# Minibinder design against an Activator of Hsp90 ATPase homologue 1/2-like C-terminal domain-containing protein from Rhodobacterales

Target sequence: MTEPIVKTIVVNAAPQRAFDVFVNRIAKWWPLDGHAVSAAQGQPALAVVIEPRVGGAVYETMFDGTRSDWGEVLVFEENKRLAFSWHPGTNKDRPTRVEVAFESQGDQQTKVTLTHSGWEVWATEASGKRTGYDSGWDHVLGECYARAVMN

Starting binder sequence: GDDGLEDNPEVRELFRRHPDLRRQYRRVVRELRRRGEPTTLMNIVRNIRFPSYRFLYEILKELSKILGREIDPMAYLWAFRLRR

Folding the sequences together gives this model.
Amino acid sequence: MTEPIVKTIVVNAAPQRAFDVFVNRIAKWWPLDGHAVSAAQGQPALAVVIEPRVGGAVYETMFDGTRSDWGEVLVFEENKRLAFSWHPGTNKDRPTRVEVAFESQGDQQTKVTLTHSGWEVWATEASGKRTGYDSGWDHVLGECYARAVMN
Amino acid sequence: GDDGLEDNPEVRELFRRHPDLRRQYRRVVRELRRRGEPTTLMNIVRNIRFPSYRFLYEILKELSKILGREIDPMAYLWAFRLRR
Repeated sequence: MTEPIVKTIVVNAAPQRAFDVFVNRIAKWWPLDGHAVSAAQGQPALAVVIEPRVGGAVYETMFDGTRSDWGEVLVFEENKRLAFSWHPGTNKDRPTRVEVAFESQGDQQTKVTLTHSGWEVWATEASGKRTGYDSGWDHVLGECYARAVMN
Repeated sequence: GDDGLEDNPEVRELFRRHPDLRRQYRRVVRELRRRGEPTTLMNIVRNIRFPSYRFLYEILKELSKILGREIDPMAYLWAFRLRR
């Protein structure tokens, strides 16, 4: 059994800002030149979008202007919790799940917890796939997102 | 483990076309074995120096086809940090 990835950071912002930066400003902090389908073509993505509602798409605008879907929003609790399915560059019928929780710590601080789960649908490839994402979230969440929130 | 990929003649042909990749694969397999670490494809690939994400992606796509495995190249791109 491949256990969920769990990443926790504390950011110096209220939950409203932490959530807003994550959802509405994702194109400004996501590492577009390495963590996108466009990067497999040697080019940076132009944008990343989360449509802010249940059933909304999560997608990149590729370097050539075409849309590549990464997933769909499953939970949208404004300022508290976001979840989406996750299948960038892979079969959308076998997604994993990413959930991000925003918990106030008082004094303009928020504990942000990212959980990436659902690895079992990949059977023998699940462990390798999880390992790649585990290290990648340290960069994407722990460095890129965190920097954006605290600036 | 994936330390036996060269038992497959199609992998040997891929490596013939990319001798630096073959050299690094063999070196990394030896190092992982010496350290007692798992010789999974992810562990091997994350220790190889690739010239670009495009090359990494193309190699993984070819390996997926050769091995009949649903290798997700995106997971590998996430583990690999070219620019850092």

All structures and outcomes below were predicted by computation, not measured, and real binding may differ.

## Y57F

Y57F was predicted to destabilize the complex severely relative to the starting design, which remained the incumbent. Tyr57, in the binder's fourth helix, had rested against target Ala40. With phenylalanine, the binder could not be placed reliably. The substitution removed only a hydroxyl with no identified hydrogen bond to the target, so the contacts did not explain the loss.

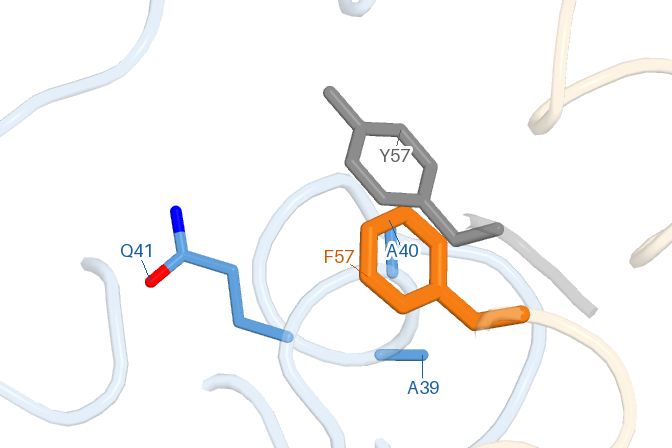
Y57F near target Ala39, Ala40 and Gln41, with the old side chain in gray, the new one in orange and target residues in blue. These views use one predicted model apiece and draw its polar contacts as dashes; a bond that most other predictions lack is treated as absent in the text.

## E70L/R83L

With E70L/R83L, predicted affinity decreased. Binder loop residue Glu70 had formed a salt bridge with target Arg94 and lain against Trp122, while Arg83, in the fifth helix, had hydrogen-bonded to target His139. Leucine can make neither polar interaction, and the binding mode became uncertain. Either substitution could have been responsible.

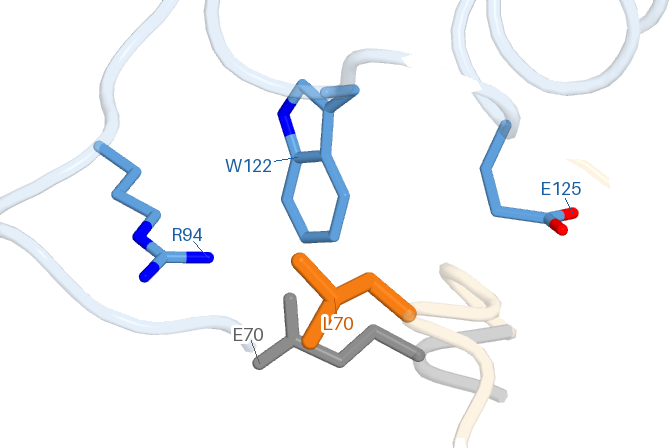
E70L with target Arg94, Trp122 and Glu125.

## F80L

F80L gave a better predicted binder and became the incumbent. Neither phenylalanine nor leucine at this fifth-helix position made persistent contact with the target. The benefit may have come from packing within the binder, but the interface contacts offered no explanation.

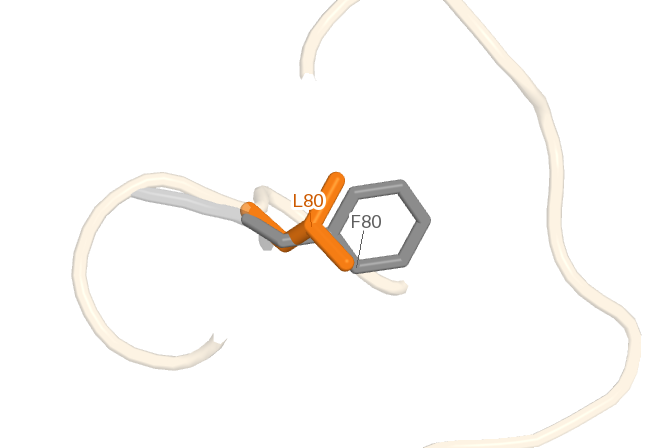
F80L, with no target residue near enough to be drawn.

## E70T/A75F

The modelled interface deteriorated sharply with E70T/A75F. Binder Thr70 lost the glutamate's contacts with target Arg94 and Trp122. In the fifth helix, Phe75 kept the alanine's contacts with target Lys129 and Tyr133 and also reached Thr90 and Trp122.

The binder shifted, and its Arg46 gained a hydrogen bond to target Ser135, but the salt bridge from binder Arg69 to target Glu125 broke. The bulky ring may have forced this movement, although its effect could not be separated from the loss of Glu70.

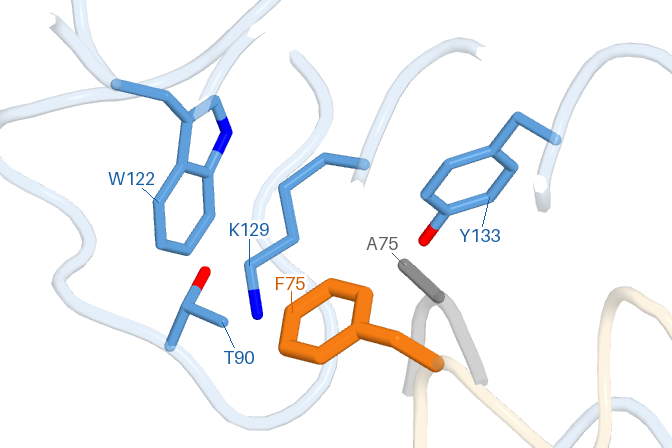
A75F among target Thr90, Trp122, Lys129 and Tyr133.

## W78T

Predicted affinity was far lower with W78T. From the binder's fifth helix, Trp78 had occupied a largely aromatic pocket formed by target Trp30, His35, Trp86, Tyr133, Gly136, Trp137 and Val140. The threonine variant had no dependable bound structure. So small a side chain would leave most of that pocket empty, which suggested that the indole was an anchor.

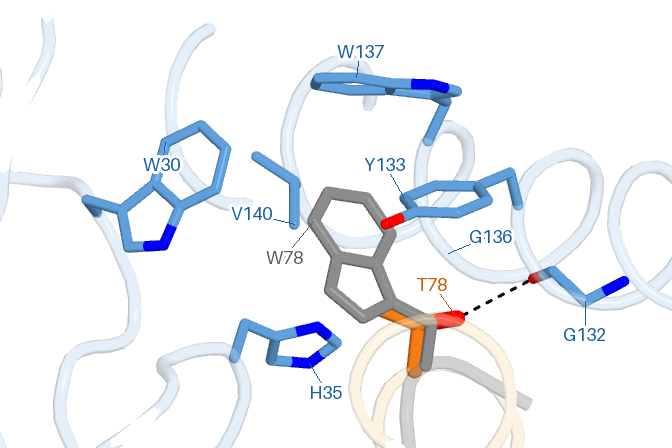
W78T with target residues including Trp30, His35, Tyr133 and Trp137.

## M42Y/E70S/A79L

M42Y/E70S/A79L was a much poorer predicted binder. Met42, in the binder's third helix, had lain across target Gly128, Thr131 and Gly132, and Ala79, in the fifth, had grazed Gly132 and Ser135. Glycines let a partner approach a helix closely, so a rigid tyrosine or a larger leucine may have fitted badly. Ser70 also gave up the charge that paired with target Arg94. No clear binding mode emerged, and no single cause could be assigned.

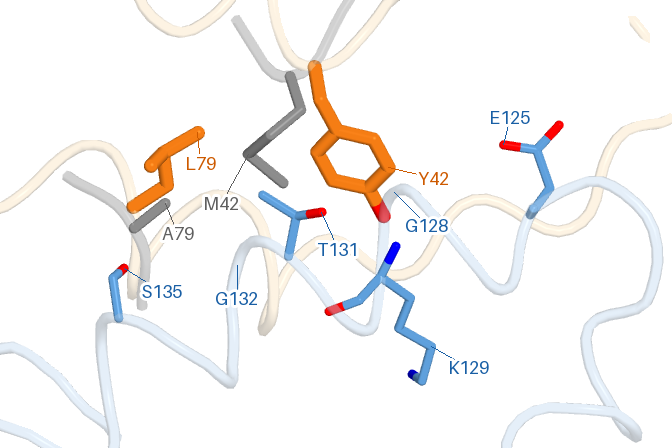
M42Y and A79L near target Gly128, Thr131, Gly132 and Ser135.

## R69V/W78E/R84K

R69V/W78E/R84K was predicted to destabilize the complex greatly, and the binder's placement became uncertain. Valine removed the binder loop's salt bridge to target Glu125, while Glu78 offered a negative charge to the aromatic pocket. Terminal Arg84 had made no lasting target contact. Given the W78T result, losing the tryptophan was probably damaging enough by itself.

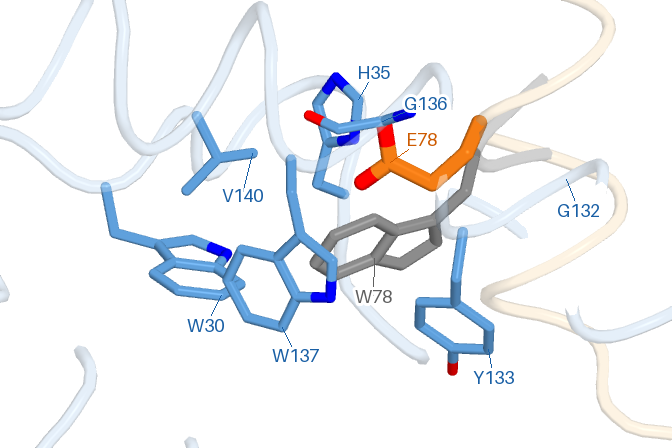
W78E with target residues including Trp30, His35, Tyr133 and Val140.

## Y57L

Predicted affinity decreased with Y57L. Binder Leu57 still touched target Ala40, and binder Met74 gained a contact with target Pro88. A branched side chain may have covered Ala40 less well than a flat ring, but Y57F had kept the ring and fared badly, so shape alone could not account for both results.

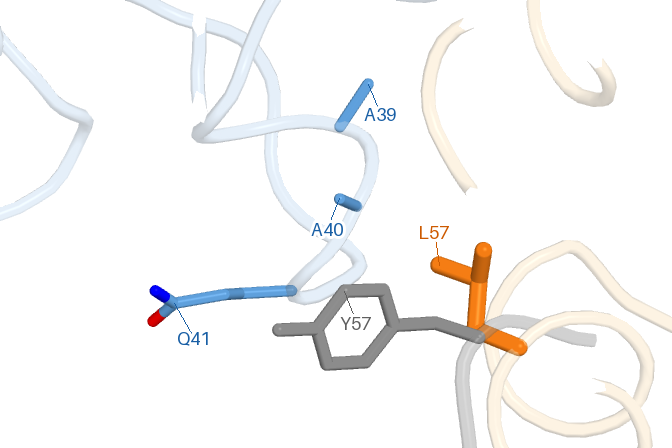
Y57L beside target Ala39, Ala40 and Gln41.

## R84Q

R84Q left predicted affinity essentially unchanged, and the F80L design stayed the incumbent. Neither side chain at the binder's C-terminus engaged the target consistently, so the positive charge there seemed to contribute little.

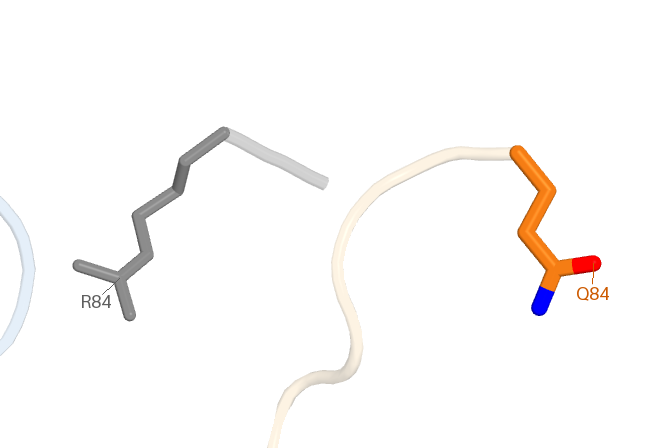
R84Q, with the old binder laid onto the new pose and no target residue close enough to draw.

## M74P/A75E

With M74P/A75E, the modelled interface deteriorated drastically. Binder Met74 had contacted target Ala36 and Val37, and Ala75 had sat against target Lys129 and Tyr133. Proline would shorten the hydrophobic reach and constrain the fifth helix's backbone. Glutamate might in principle pair with Lys129, but it would bring bulk and charge to a close contact. The pair yielded no trustworthy model of the complex.

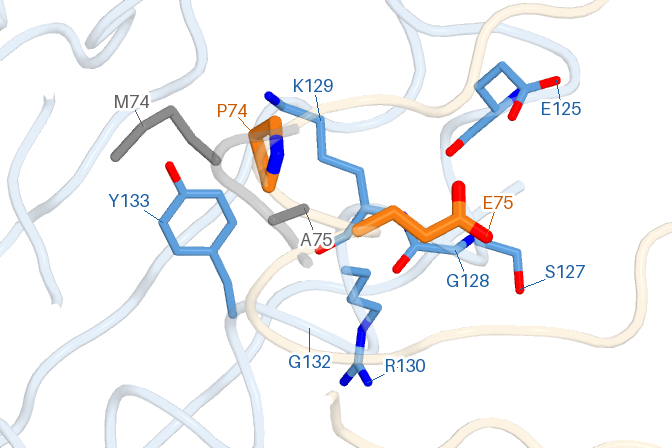
M74P and A75E, laid onto the earlier design's pose, near target residues including Lys129 and Tyr133.

## L77V

L77V made a far poorer predicted binder. Leu77, in the binder's fifth helix, had covered target Ala39 and Ala40, whereas the valine variant could not be positioned with confidence. Alanines project very little from a surface, so the shorter valine may have been unable to reach them.

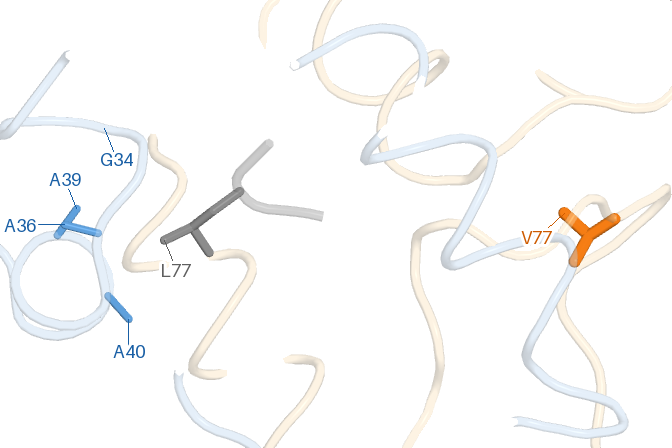
L77V, laid onto the earlier design's pose, with target Gly34, Ala36, Ala39 and Ala40.

## R69K/W78Y

Predicted affinity fell steeply with R69K/W78Y, although both substitutions were conservative. Binder Lys69 only brushed target Glu125, without the arginine's salt bridge. Tyr78 still met target Trp30, His35, Tyr133 and Gly136, but no longer Trp86, Trp137 or Val140, and binder Leu77 lost target Ala39. Preserving charge and aromaticity was apparently insufficient, though the share of each substitution was unknown.

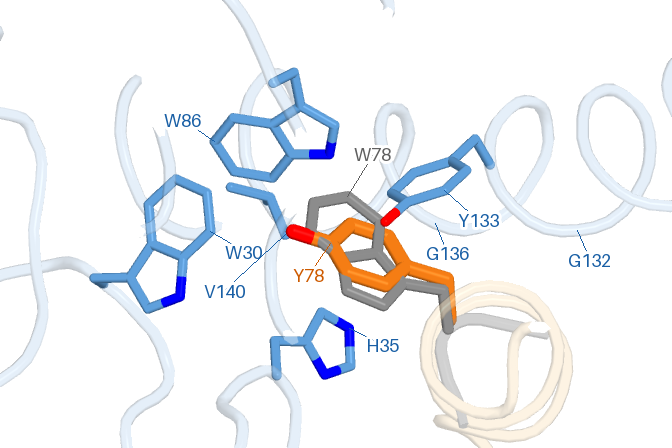
W78Y with target residues including Trp30, His35, Trp86 and Tyr133.

## A75P

A75P was predicted to destabilize the complex. Binder Pro75 kept the contact with target Lys129 but lost Tyr133. Binder Tyr53 moved from target Ala39 to Asp33 and His35, and the salt bridges from binder Arg69 and Glu70 to target Glu125 and Arg94 both disappeared. Proline may have altered the fifth helix enough to displace the charged loop preceding it.

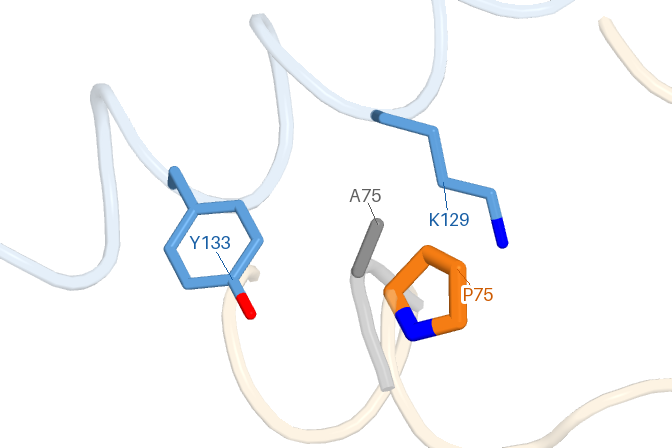
A75P next to target Lys129 and Tyr133.

## M42V/E70R/W78N

For M42V/E70R/W78N, predicted affinity was much lower, and the bound arrangement was left unresolved. Binder Val42 had less reach toward target Gly128, Thr131 and Gly132. Arg70 put a positive charge where glutamate had paired with target Arg94, and Asn78 was small and polar for the tryptophan's pocket. Any of these could have contributed.

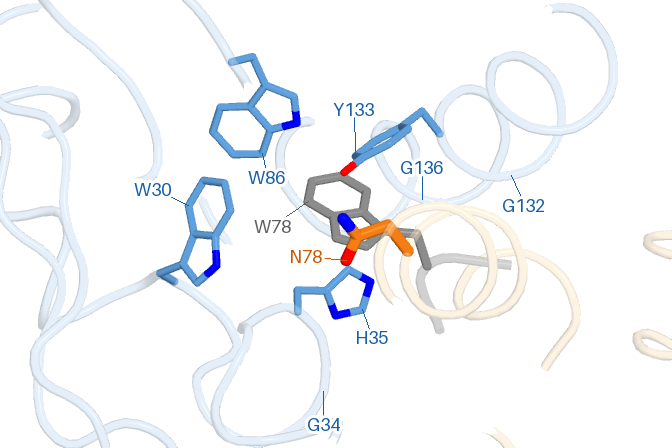
W78N, laid onto the earlier design's pose, with target residues including Trp30, His35, Trp86 and Tyr133.

## D72S

The modelled interface deteriorated markedly with D72S. Asp72, in the loop before the binder's fifth helix, had formed a salt bridge with target Lys129 and nestled against Thr90 and Trp122. With serine, no reliable complex was obtained. Since this substitution stood alone and serine is also small and polar, the carboxylate was probably what mattered.

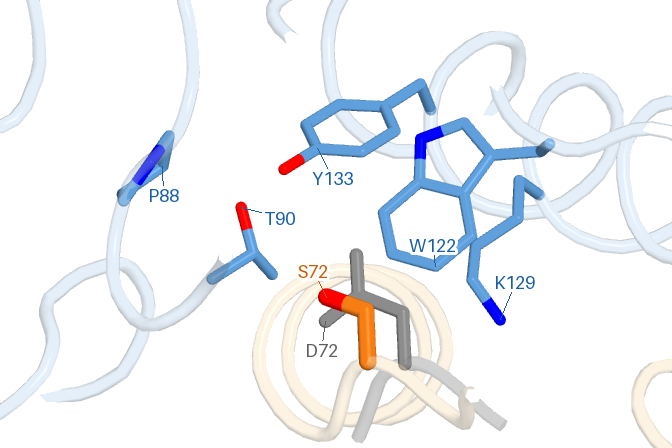
D72S with target Pro88, Thr90, Trp122, Lys129 and Tyr133.

## E70N/D72L/R84W

E70N/D72L/R84W caused a large decrease in predicted affinity and left the binder without a well-defined position. It neutralized the binder loop residues that had paired with target Arg94 and Lys129, and added a bulky ring at a terminus that had stayed clear of the target. In light of D72S, the loss of Asp72 was a likely contributor.

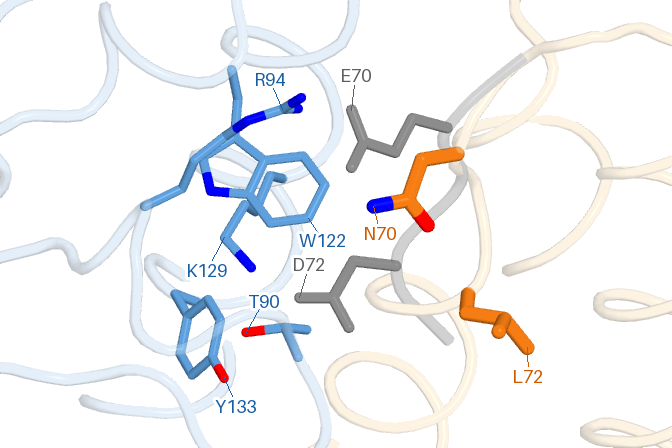
D72L and E70N, laid onto the earlier design's pose, with target Thr90, Arg94, Trp122, Lys129 and Tyr133.

## R54K/L77I

R54K/L77I was predicted to stabilize the complex and became the incumbent, retaining F80L. Lys54, in the binder's fourth helix, lay against target Gln41 as arginine had. Binder Ile77 kept target Ala40 but no longer touched Ala39. Isoleucine branches like valine but is a carbon longer, consistent with length mattering here. Neither residue gained a contact, however, and the source of the improvement was unclear.

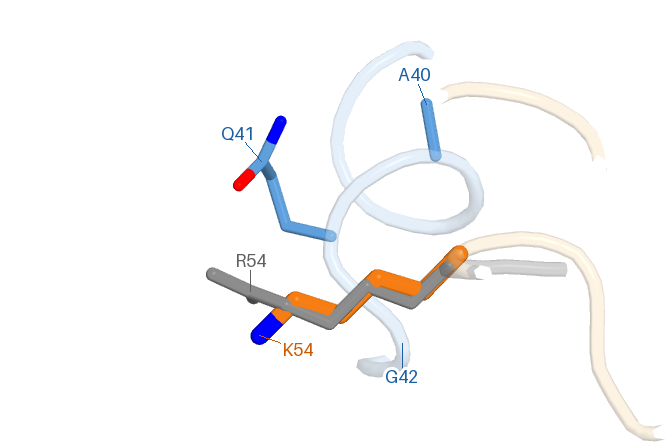
R54K beside target Ala40, Gln41 and Gly42.

## R46Y/Y57D/R69H

Against the new incumbent, R46Y/Y57D/R69H was a far poorer predicted binder. Arg46, in the binder's third helix, had only skimmed target Thr131 and Ser135. Asp57 put a charge where a ring had covered target Ala40, and the shorter, mostly neutral His69 was unlikely to preserve the salt bridge to target Glu125. The structure was too uncertain to show which mattered most.

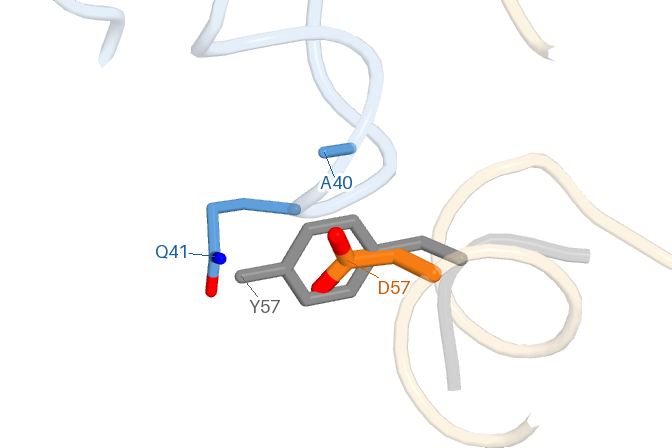
Y57D near target Ala40 and Gln41.

## K54R/Y57F/R81Y

With K54R/Y57F/R81Y, predicted affinity increased, and this design became the incumbent. The binder's restored Arg54 still contacted target Gln41, and Phe57 kept target Ala40. In the fifth helix, Arg81 had touched and hydrogen-bonded to target His139. Tyr81 stayed against His139, spread across target Asp33, Gly34 and His35, and hydrogen-bonded to Asp33 instead. Binder Leu82 also gained target His139 and binder Asp72 regained packing against target Lys129, while binder Tyr53 lost target Gly34.

A ring tipped with a hydroxyl plausibly suited this spot by covering the target loop while satisfying its aspartate, but no design isolated R81Y. Y57F, so damaging alone in the starting design, was tolerated here, indicating that its effect depended on the surrounding sequence.

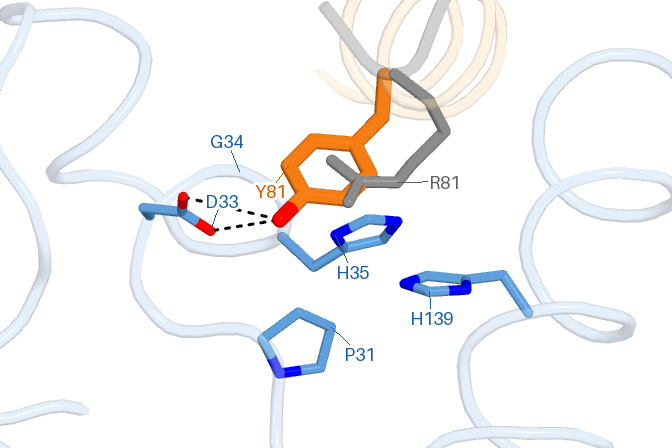
R81Y with target Pro31, Asp33, Gly34, His35 and His139.

## Resulting design

The best design overall carried Y57F/L77I/F80L/R81Y, with position 54 back at arginine. Its predicted affinity was far higher than that of the starting design, and its interface was modelled with confidence.

Final binder sequence: GDDGLEDNPEVRELFRRHPDLRRQYRRVVRELRRRGEPTTLMNIVRNIRFPSYRFLFEILKELSKILGREIDPMAYIWALYLRR

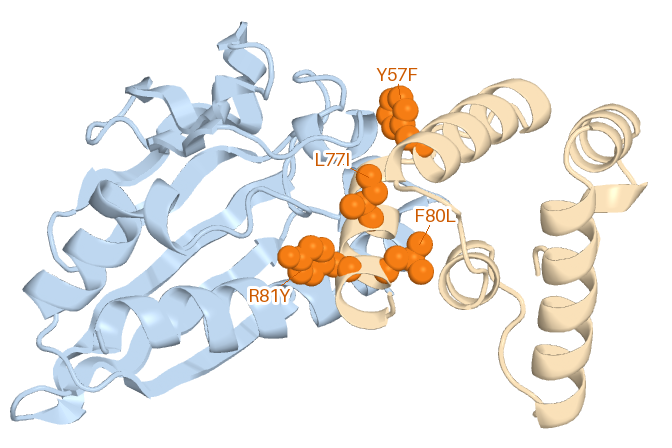
The final complex, with the target in pale blue, the binder in pale orange and side chains that differ from the start as orange spheres.

## What the predictions favor

The predictions favored tryptophan at binder position 78, filling the pocket lined by target Trp30, His35, Trp86, Tyr133, Trp137 and Val140. Every design that replaced it fared much worse, even the one with tyrosine.

They also favored a charged binder loop, with Arg69 facing target Glu125, Glu70 facing Arg94 and Asp72 facing Lys129. The evidence was clearest for Asp72, because the other positions were changed only in combinations.

Around the anchor, the preferred binder side chains were a small alanine at 75 against target Lys129 and Tyr133, and isoleucine or leucine at 77 over target Ala40. The binder's Met42 and Met74 supplied flexible hydrophobic contacts, although neither was tested alone. The best design also had Tyr81 spanning target Asp33 and His139, an aromatic ring at 57 whose preferred form depended on context, and Leu80 away from the interface. Binder position 54 accepted arginine or lysine, and position 84 tolerated glutamine.

The predictions argued against shrinking the side chain at 78, neutralizing the loop's charges, shortening 77 to valine, and placing leucine at 57 or proline at 75. Bulk at 75 was also suspect, since the design with phenylalanine there touched additional target residues yet was a much poorer predicted binder.